A nanobody against a BLUF domain-containing protein from Hyphomicrobiales

The binder covers a patch of the target where the side of a beta sheet meets a helix near the C-terminus. The strands present both polar and hydrophobic side chains, while the helix is largely hydrophobic. Structure-based predictions, rather than experiments, are the source of every contact and binding effect described here.

Target sequence: MAVRLVYASKLASGVKSSDIDAIAATSADRNARRGITGILALDGDHVCQILEGPDADVSSLFDTIIKDRRHEGVVELHRTPIDRPRFAGWGMARRPMIDVVMMAYAD

Starting nanobody sequence: QVQLQESGGGLVQAGGSLRLSCAASGSISSNSLMTWYRQAPGKQREWVATMNSNDAAVYASSVEGRFTLSRDNAKNTVYLQMNSLKPEDTAVYYCNLLKGNDMYWGQGTQVTVSS

Residues are numbered sequentially along each chain, not by an antibody scheme. Each mutant is made from the running best, initially the starting nanobody, and compared with it.

The first mutant changes Leu98 to Ile in CDR3, where the leucine rests against the target's His78 and Tyr105. Computed binding goes up, and Ile98 is carried forward. The isoleucine lies against Tyr105, while elsewhere binder Val58 meets target Val75 and Ser61 takes over from Glu64 in hydrogen bonding to target His46. The backbone bond from Gly100 to His78 is lost. The branched side chain may seat the binder a little differently, but the local contacts do not explain the gain.

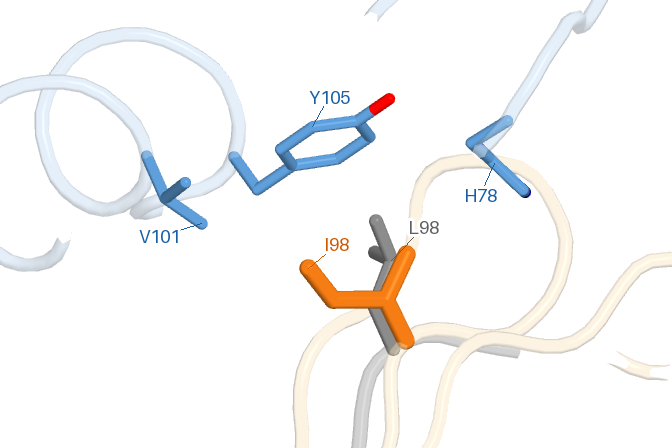
Leu98 to Ile near target His78, Val101 and Tyr105, with the old side chain gray, the new one orange and target residues blue. Throughout, dashed lines are the polar contacts of just the one model drawn; a bond that most other predictions lack is treated as absent in the text.

Ser32 to Ile in CDR1 is paired with Ala56 to Leu in CDR2. The serine only grazes target His78, and the alanine target Val75. This mutant is a poorer predicted binder. Leu56 settles against Val75 and Ile32 remains peripheral, but Val58 loses Val75 and Ser61 loses its backbone bond to His46. The leucine may simply displace an existing contact, though neither substitution is tested alone.

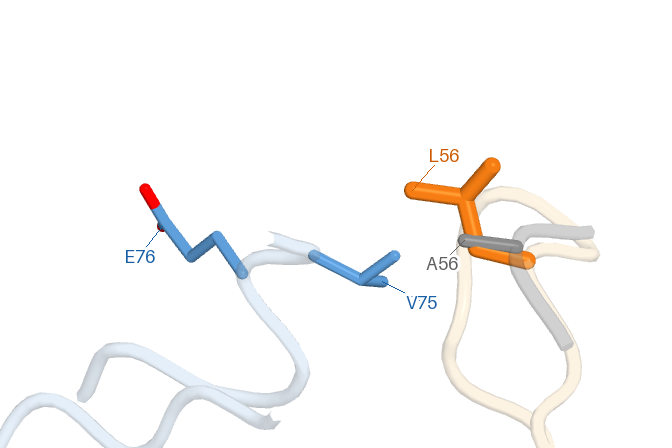
Ala56 to Leu beside target Val75 and Glu76.

Another mutant combines Leu33 to Val with Gly100 to Ser. Leu33, in CDR1, lies over target Leu77 and His78, and Gly100, in CDR3, skims His78, Thr80 and Tyr105. The modelled interface deteriorates sharply, and no reliable binding pose emerges. Valine may be too short to cover the strand, or serine may crowd the loop; the two effects cannot be separated.

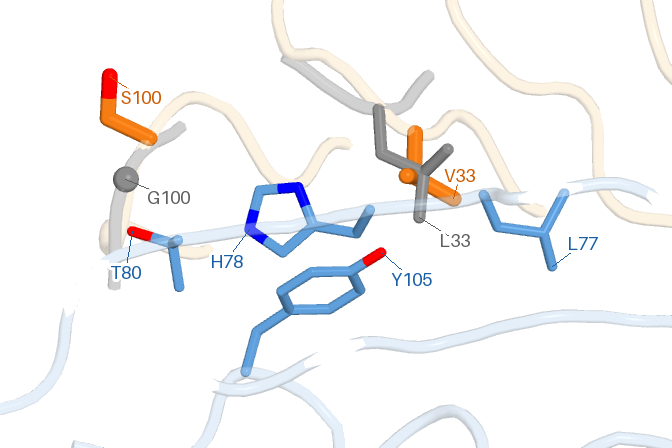
Leu33 to Val and Gly100 to Ser, with target Leu77, His78, Thr80 and Tyr105.

Gly100 to Thr alters the same lightly touching glycine on its own. Computed binding goes down steeply, and again the binder cannot be placed with confidence. Glycine probably suits this spot because it takes up little room and allows backbone angles that a beta-branched residue resists.

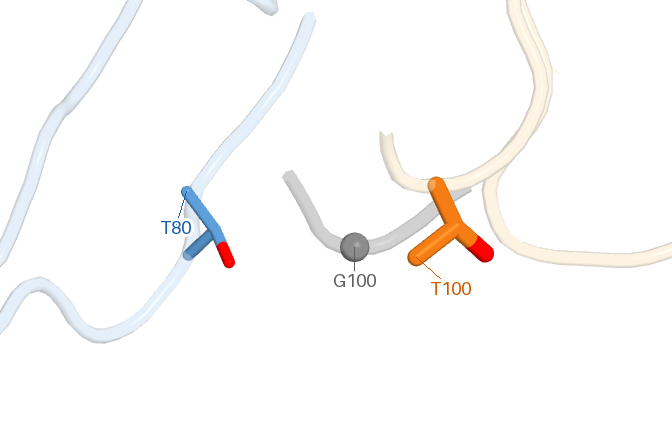
Gly100 to Thr near target Thr80.

Asn52 to Glu is tried together with Gly100 to Gln. Besides the glycine's light contacts, this involves a CDR2 asparagine that leans on target Leu77 and hydrogen bonds to the backbone of Glu76 and Leu77. The pair is expected to reduce affinity greatly, and it yields no dependable pose. Glutamate lacks the amide's hydrogen-bond donor and would bring negative charge near Glu76, but replacing the glycine could be enough by itself.

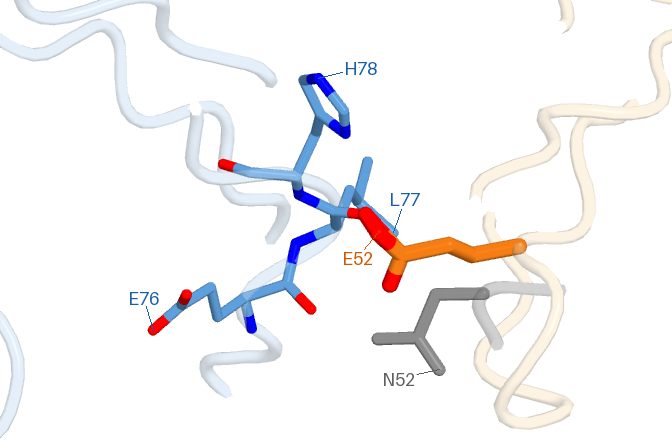
Asn52 to Glu beside target Glu76, Leu77 and His78.

Thr50 to Phe replaces a small, polar CDR2 residue that touches target Leu77. The modelled interface improves, and this mutant becomes the running best. The ring reaches Met97 and Val101 on the target helix as well as Leu77, probably filling a hydrophobic space between sheet and helix. Binder Arg45 gains a salt bridge to Asp99 and contact with Met102, and the backbone of Tyr59 bonds to His46. Ser61 gives up its bonds to His46, and Asn52 its bond to Leu77.

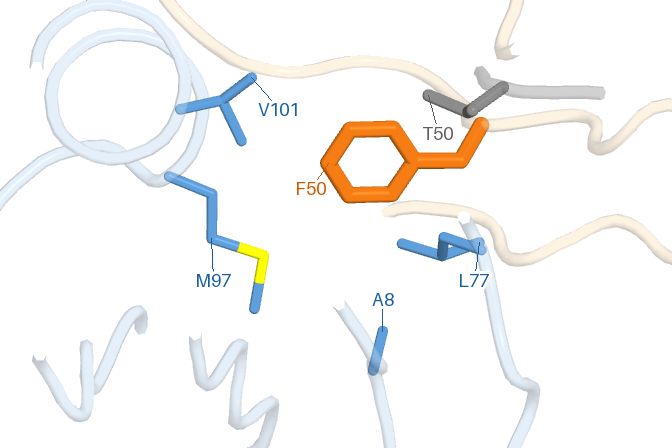
Thr50 to Phe among target Ala8, Leu77, Met97 and Val101.

Ile98 to Leu restores the original CDR3 residue at a point where the isoleucine touches target His78 and Tyr105. Computed binding is essentially unchanged, so Ile98 stays. Leucine keeps only His78, and the Arg45 salt bridge disappears, while binder Thr35 picks up target Val101. With Phe50 present, either isomer seems adequate, which suggests that isoleucine's earlier advantage depends on its surroundings.

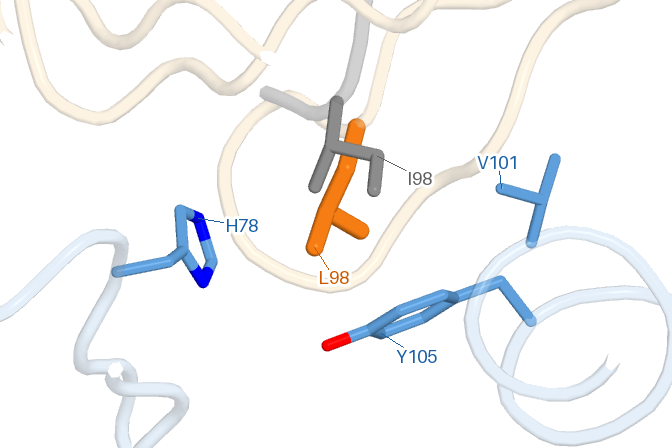
Ile98 to Leu near target His78, Val101 and Tyr105.

In CDR1, Asn31 to Leu replaces a residue that hydrogen bonds to target His78 through both backbone and side chain. The mutant is level with the running best by the score and is not kept. Leucine retains the backbone bond, so the side-chain bond apparently adds little, perhaps because water can replace it.

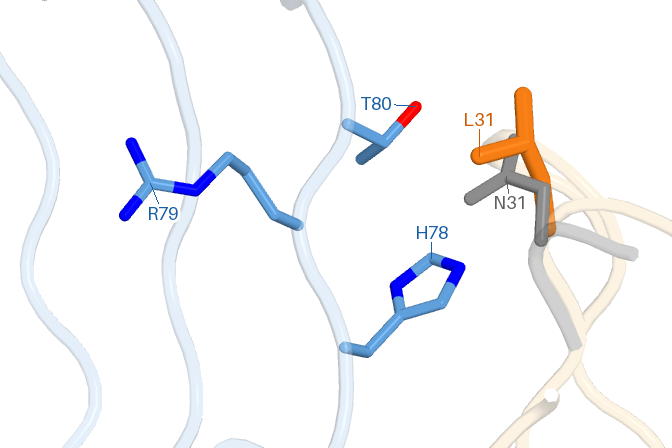
Asn31 to Leu alongside target His78, Arg79 and Thr80.

Leu33 to Pro changes the binder residue that covers target Leu77 and His78. The result is a much poorer predicted binder, with no trustworthy pose. Proline lacks leucine's reach and also constrains the backbone, so lost packing and a distorted CDR1 are both plausible causes.

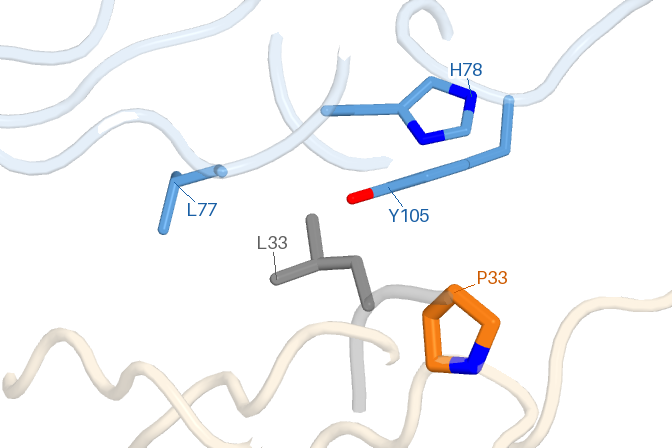
Leu33 to Pro with target Leu77, His78 and Tyr105.

Phe50 to Ile comes with Ala57 to Thr, both in CDR2. The phenylalanine spans target Leu77, Met97 and Val101, whereas the alanine has no lasting contact. Together they are expected to enhance affinity, and both enter the running best. Ile50 holds Leu77 and Met97, Thr57 brushes Val75, and Asn52 regains its bond to the Leu77 backbone, although Arg45 loses Asp99 and Met102. A more compact hydrophobic residue may let CDR2 sit closer to the strand, but the credit belongs to the pair.

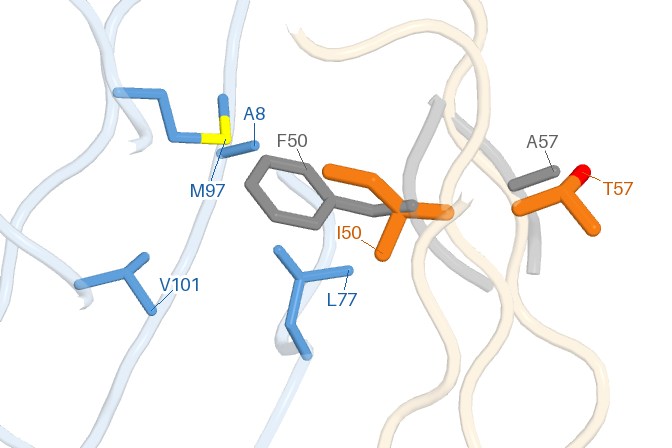
Phe50 to Ile and Ala57 to Thr, with target Ala8, Leu77, Met97 and Val101.

Ala56 to Glu puts a charge where the binder's alanine just reaches target Val75 and Glu76. Predicted affinity holds steady, and the alanine is retained. Glu56 lies against Val75, and Trp47 gains a hydrogen bond to target Asp43 while Asn52 loses its bond to Leu77. The carboxylate can probably point into solvent, and the extra contact with Val75 brings no evident benefit.

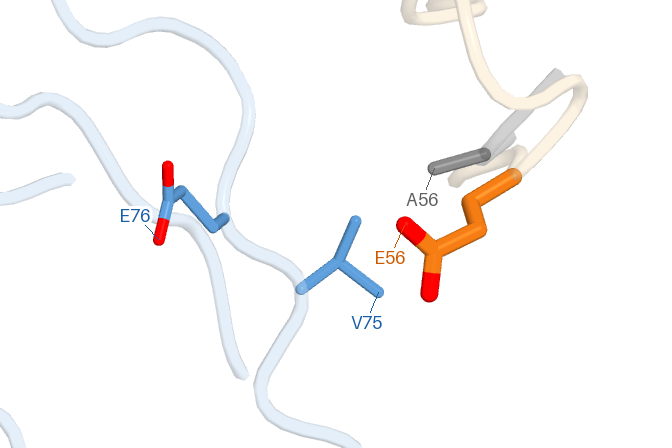
Ala56 to Glu next to target Val75 and Glu76.

Ile50 to Gln replaces the binder side chain nestled against target Leu77 and Met97. Computed binding goes down markedly. Glutamine keeps Met97 but loses Leu77, and its amide probably sits in a greasy space without a hydrogen-bond partner. This agrees with the earlier gain on exchanging polar threonine for phenylalanine.

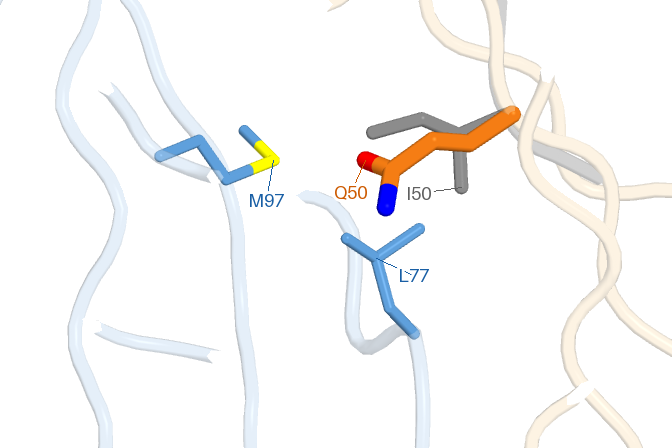
Ile50 to Gln beside target Leu77 and Met97.

Met34 to Val is combined with Ile50 to Phe. The CDR1 methionine makes no regular contact with the target, and the isoleucine touches Leu77 and Met97. The modelled interface is about as good as before, and the running best stands. Val34 stays out of the interface, while Phe50 adds target Ala8 and Val101. However, Asn52 loses its bond to Leu77, and binder Arg45 and Trp105 leave target Ile98. Gains and losses may cancel, and either hydrophobic residue appears workable at position 50.

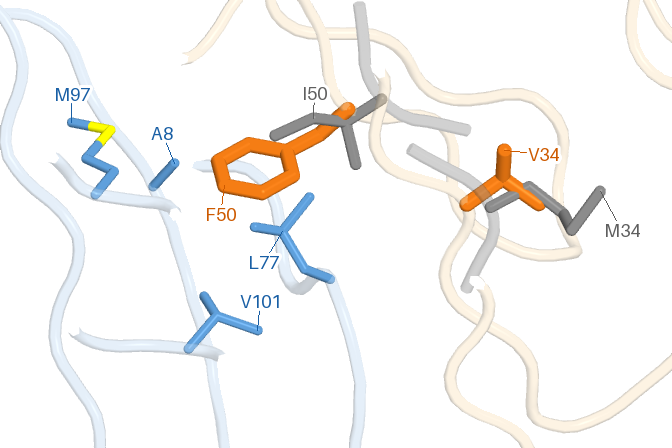
Ile50 to Phe and Met34 to Val, with target Ala8, Leu77, Met97 and Val101.

Asn52 to Thr shortens the binder residue that touches target Leu77 and bonds to the backbone of Glu76 and Leu77. This mutant is far inferior by the score. Threonine still touches Leu77 but makes neither bond, and the binder shifts, with Leu33 leaving Leu77 and His78 for target Val101 and Tyr105. The asparagine amide probably holds the binder in register along the strand.

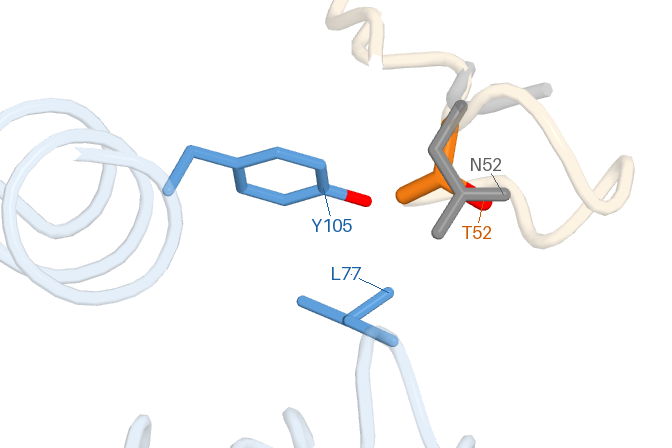
Asn52 to Thr near target Leu77 and Tyr105, with the old binder overlaid on the new pose.

Tyr59 to Asn accompanies Gly100 to Thr. The CDR2 tyrosine is in slight contact with target His46, and the glycine backbone in the running best hydrogen bonds to His78. The combination is expected to reduce affinity. Asn59 bonds to His46 through its backbone, but Thr100 loses His78 and only skirts target Tyr105 and Asp107. The pose moves, taking Leu33 off His78 and Ile50 off Leu77. Threonine is the likelier cause, given its earlier effect alone.

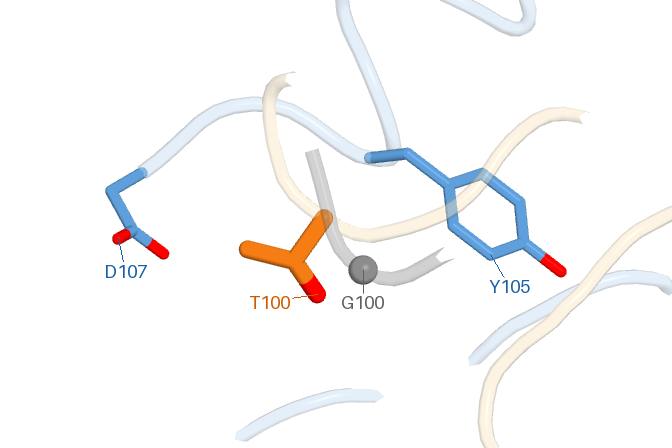
Gly100 to Thr near target Tyr105 and Asp107, with the old binder superposed on the new pose.

Within CDR3, Ile98 to Leu is joined by Met103 to Asn. The isoleucine contacts target His78 and Tyr105, and the methionine lies along Met102, Tyr105 and Ala106 of the target helix. The modelled interface deteriorates severely. Leu98 keeps both partners, but Asn103 trades the methionine's packing for a hydrogen bond to the Tyr105 backbone, and binder Leu33, Tyr37 and Val58 also lose contacts. Since Leu98 alone was neutral in an earlier background, the loss of hydrophobic cover on the helix is the more probable cause.

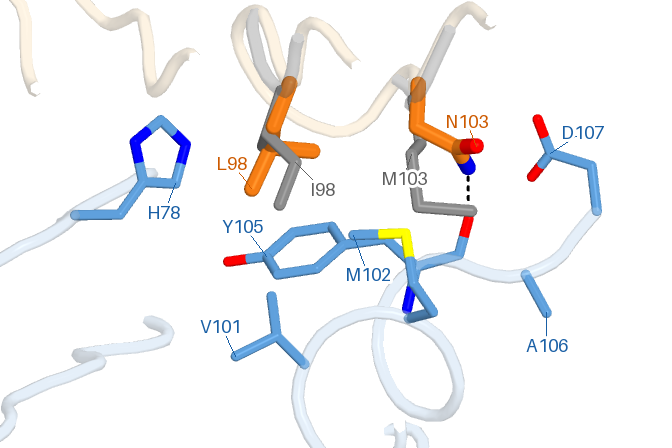
Met103 to Asn and Ile98 to Leu, with target His78, Val101, Met102, Tyr105, Ala106 and Asp107.

Asn101 to Trp replaces a CDR3 residue that hydrogen bonds to target Arg4, Thr80 and the backbone of Pro81. The mutant is a poorer predicted binder. Tryptophan makes only glancing contact with those residues and with Asp83 and Tyr105, and binder Leu33 loses His78. This polar corner seems to offer no pocket in which a large ring could make up for the lost bonds.

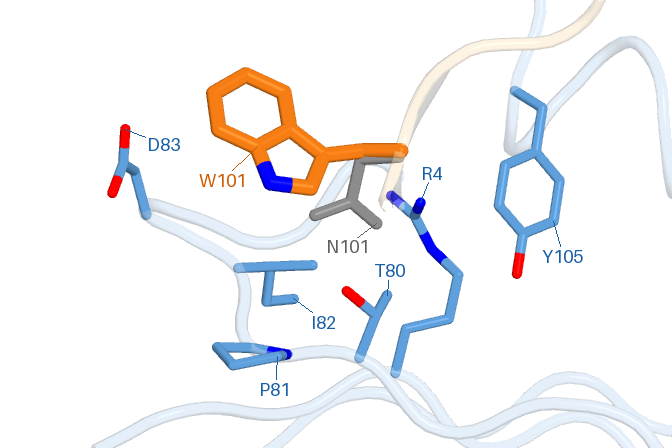
Asn101 to Trp amid target Arg4, Thr80, Pro81, Ile82, Asp83 and Tyr105.

The best design overall carries Thr50 to Ile, Ala57 to Thr and Leu98 to Ile. It is a far better predicted binder than the starting nanobody, and its interface is modelled with confidence.

Final nanobody sequence: QVQLQESGGGLVQAGGSLRLSCAASGSISSNSLMTWYRQAPGKQREWVAIMNSNDATVYASSVEGRFTLSRDNAKNTVYLQMNSLKPEDTAVYYCNLIKGNDMYWGQGTQVTVSS

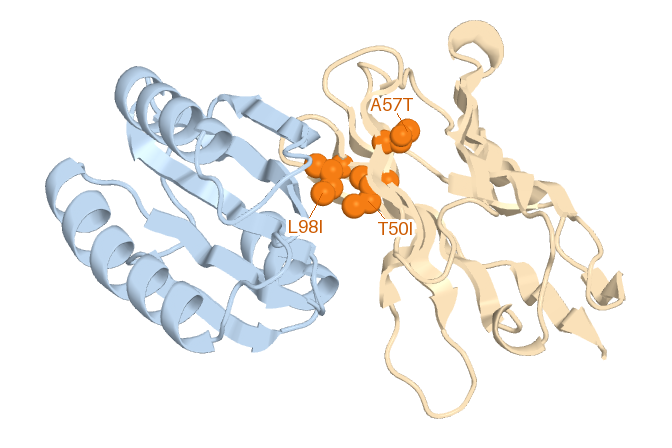
The whole final complex, with the target pale blue, the binder pale orange and the side chains that differ from the start as orange spheres.

Against this target, the predictions favor hydrophobic cover between sheet and helix, flanked by well-placed hydrogen bonds. Binder position 50 wants isoleucine or phenylalanine against target Leu77 and Met97. Leucine at 33 covers Leu77 and His78, isoleucine or sometimes leucine suits 98, and methionine at 103 fits the end of the helix. Framework residues Tyr37, Arg45, Trp47 and Trp105 also meet the helix, though none is varied here.

For the polar contacts, the predictions favor asparagine at binder position 52 to bond with the strand backbone, asparagine at 101 to reach target Arg4, Thr80 and Pro81, and glycine at 100 next to His78. They argue against polar residues at 50 and probably 103, proline at 33, a side chain at 100, and giving up either asparagine's hydrogen bonds. Larger side chains at peripheral positions 31, 32 and 56 bring no predicted gain.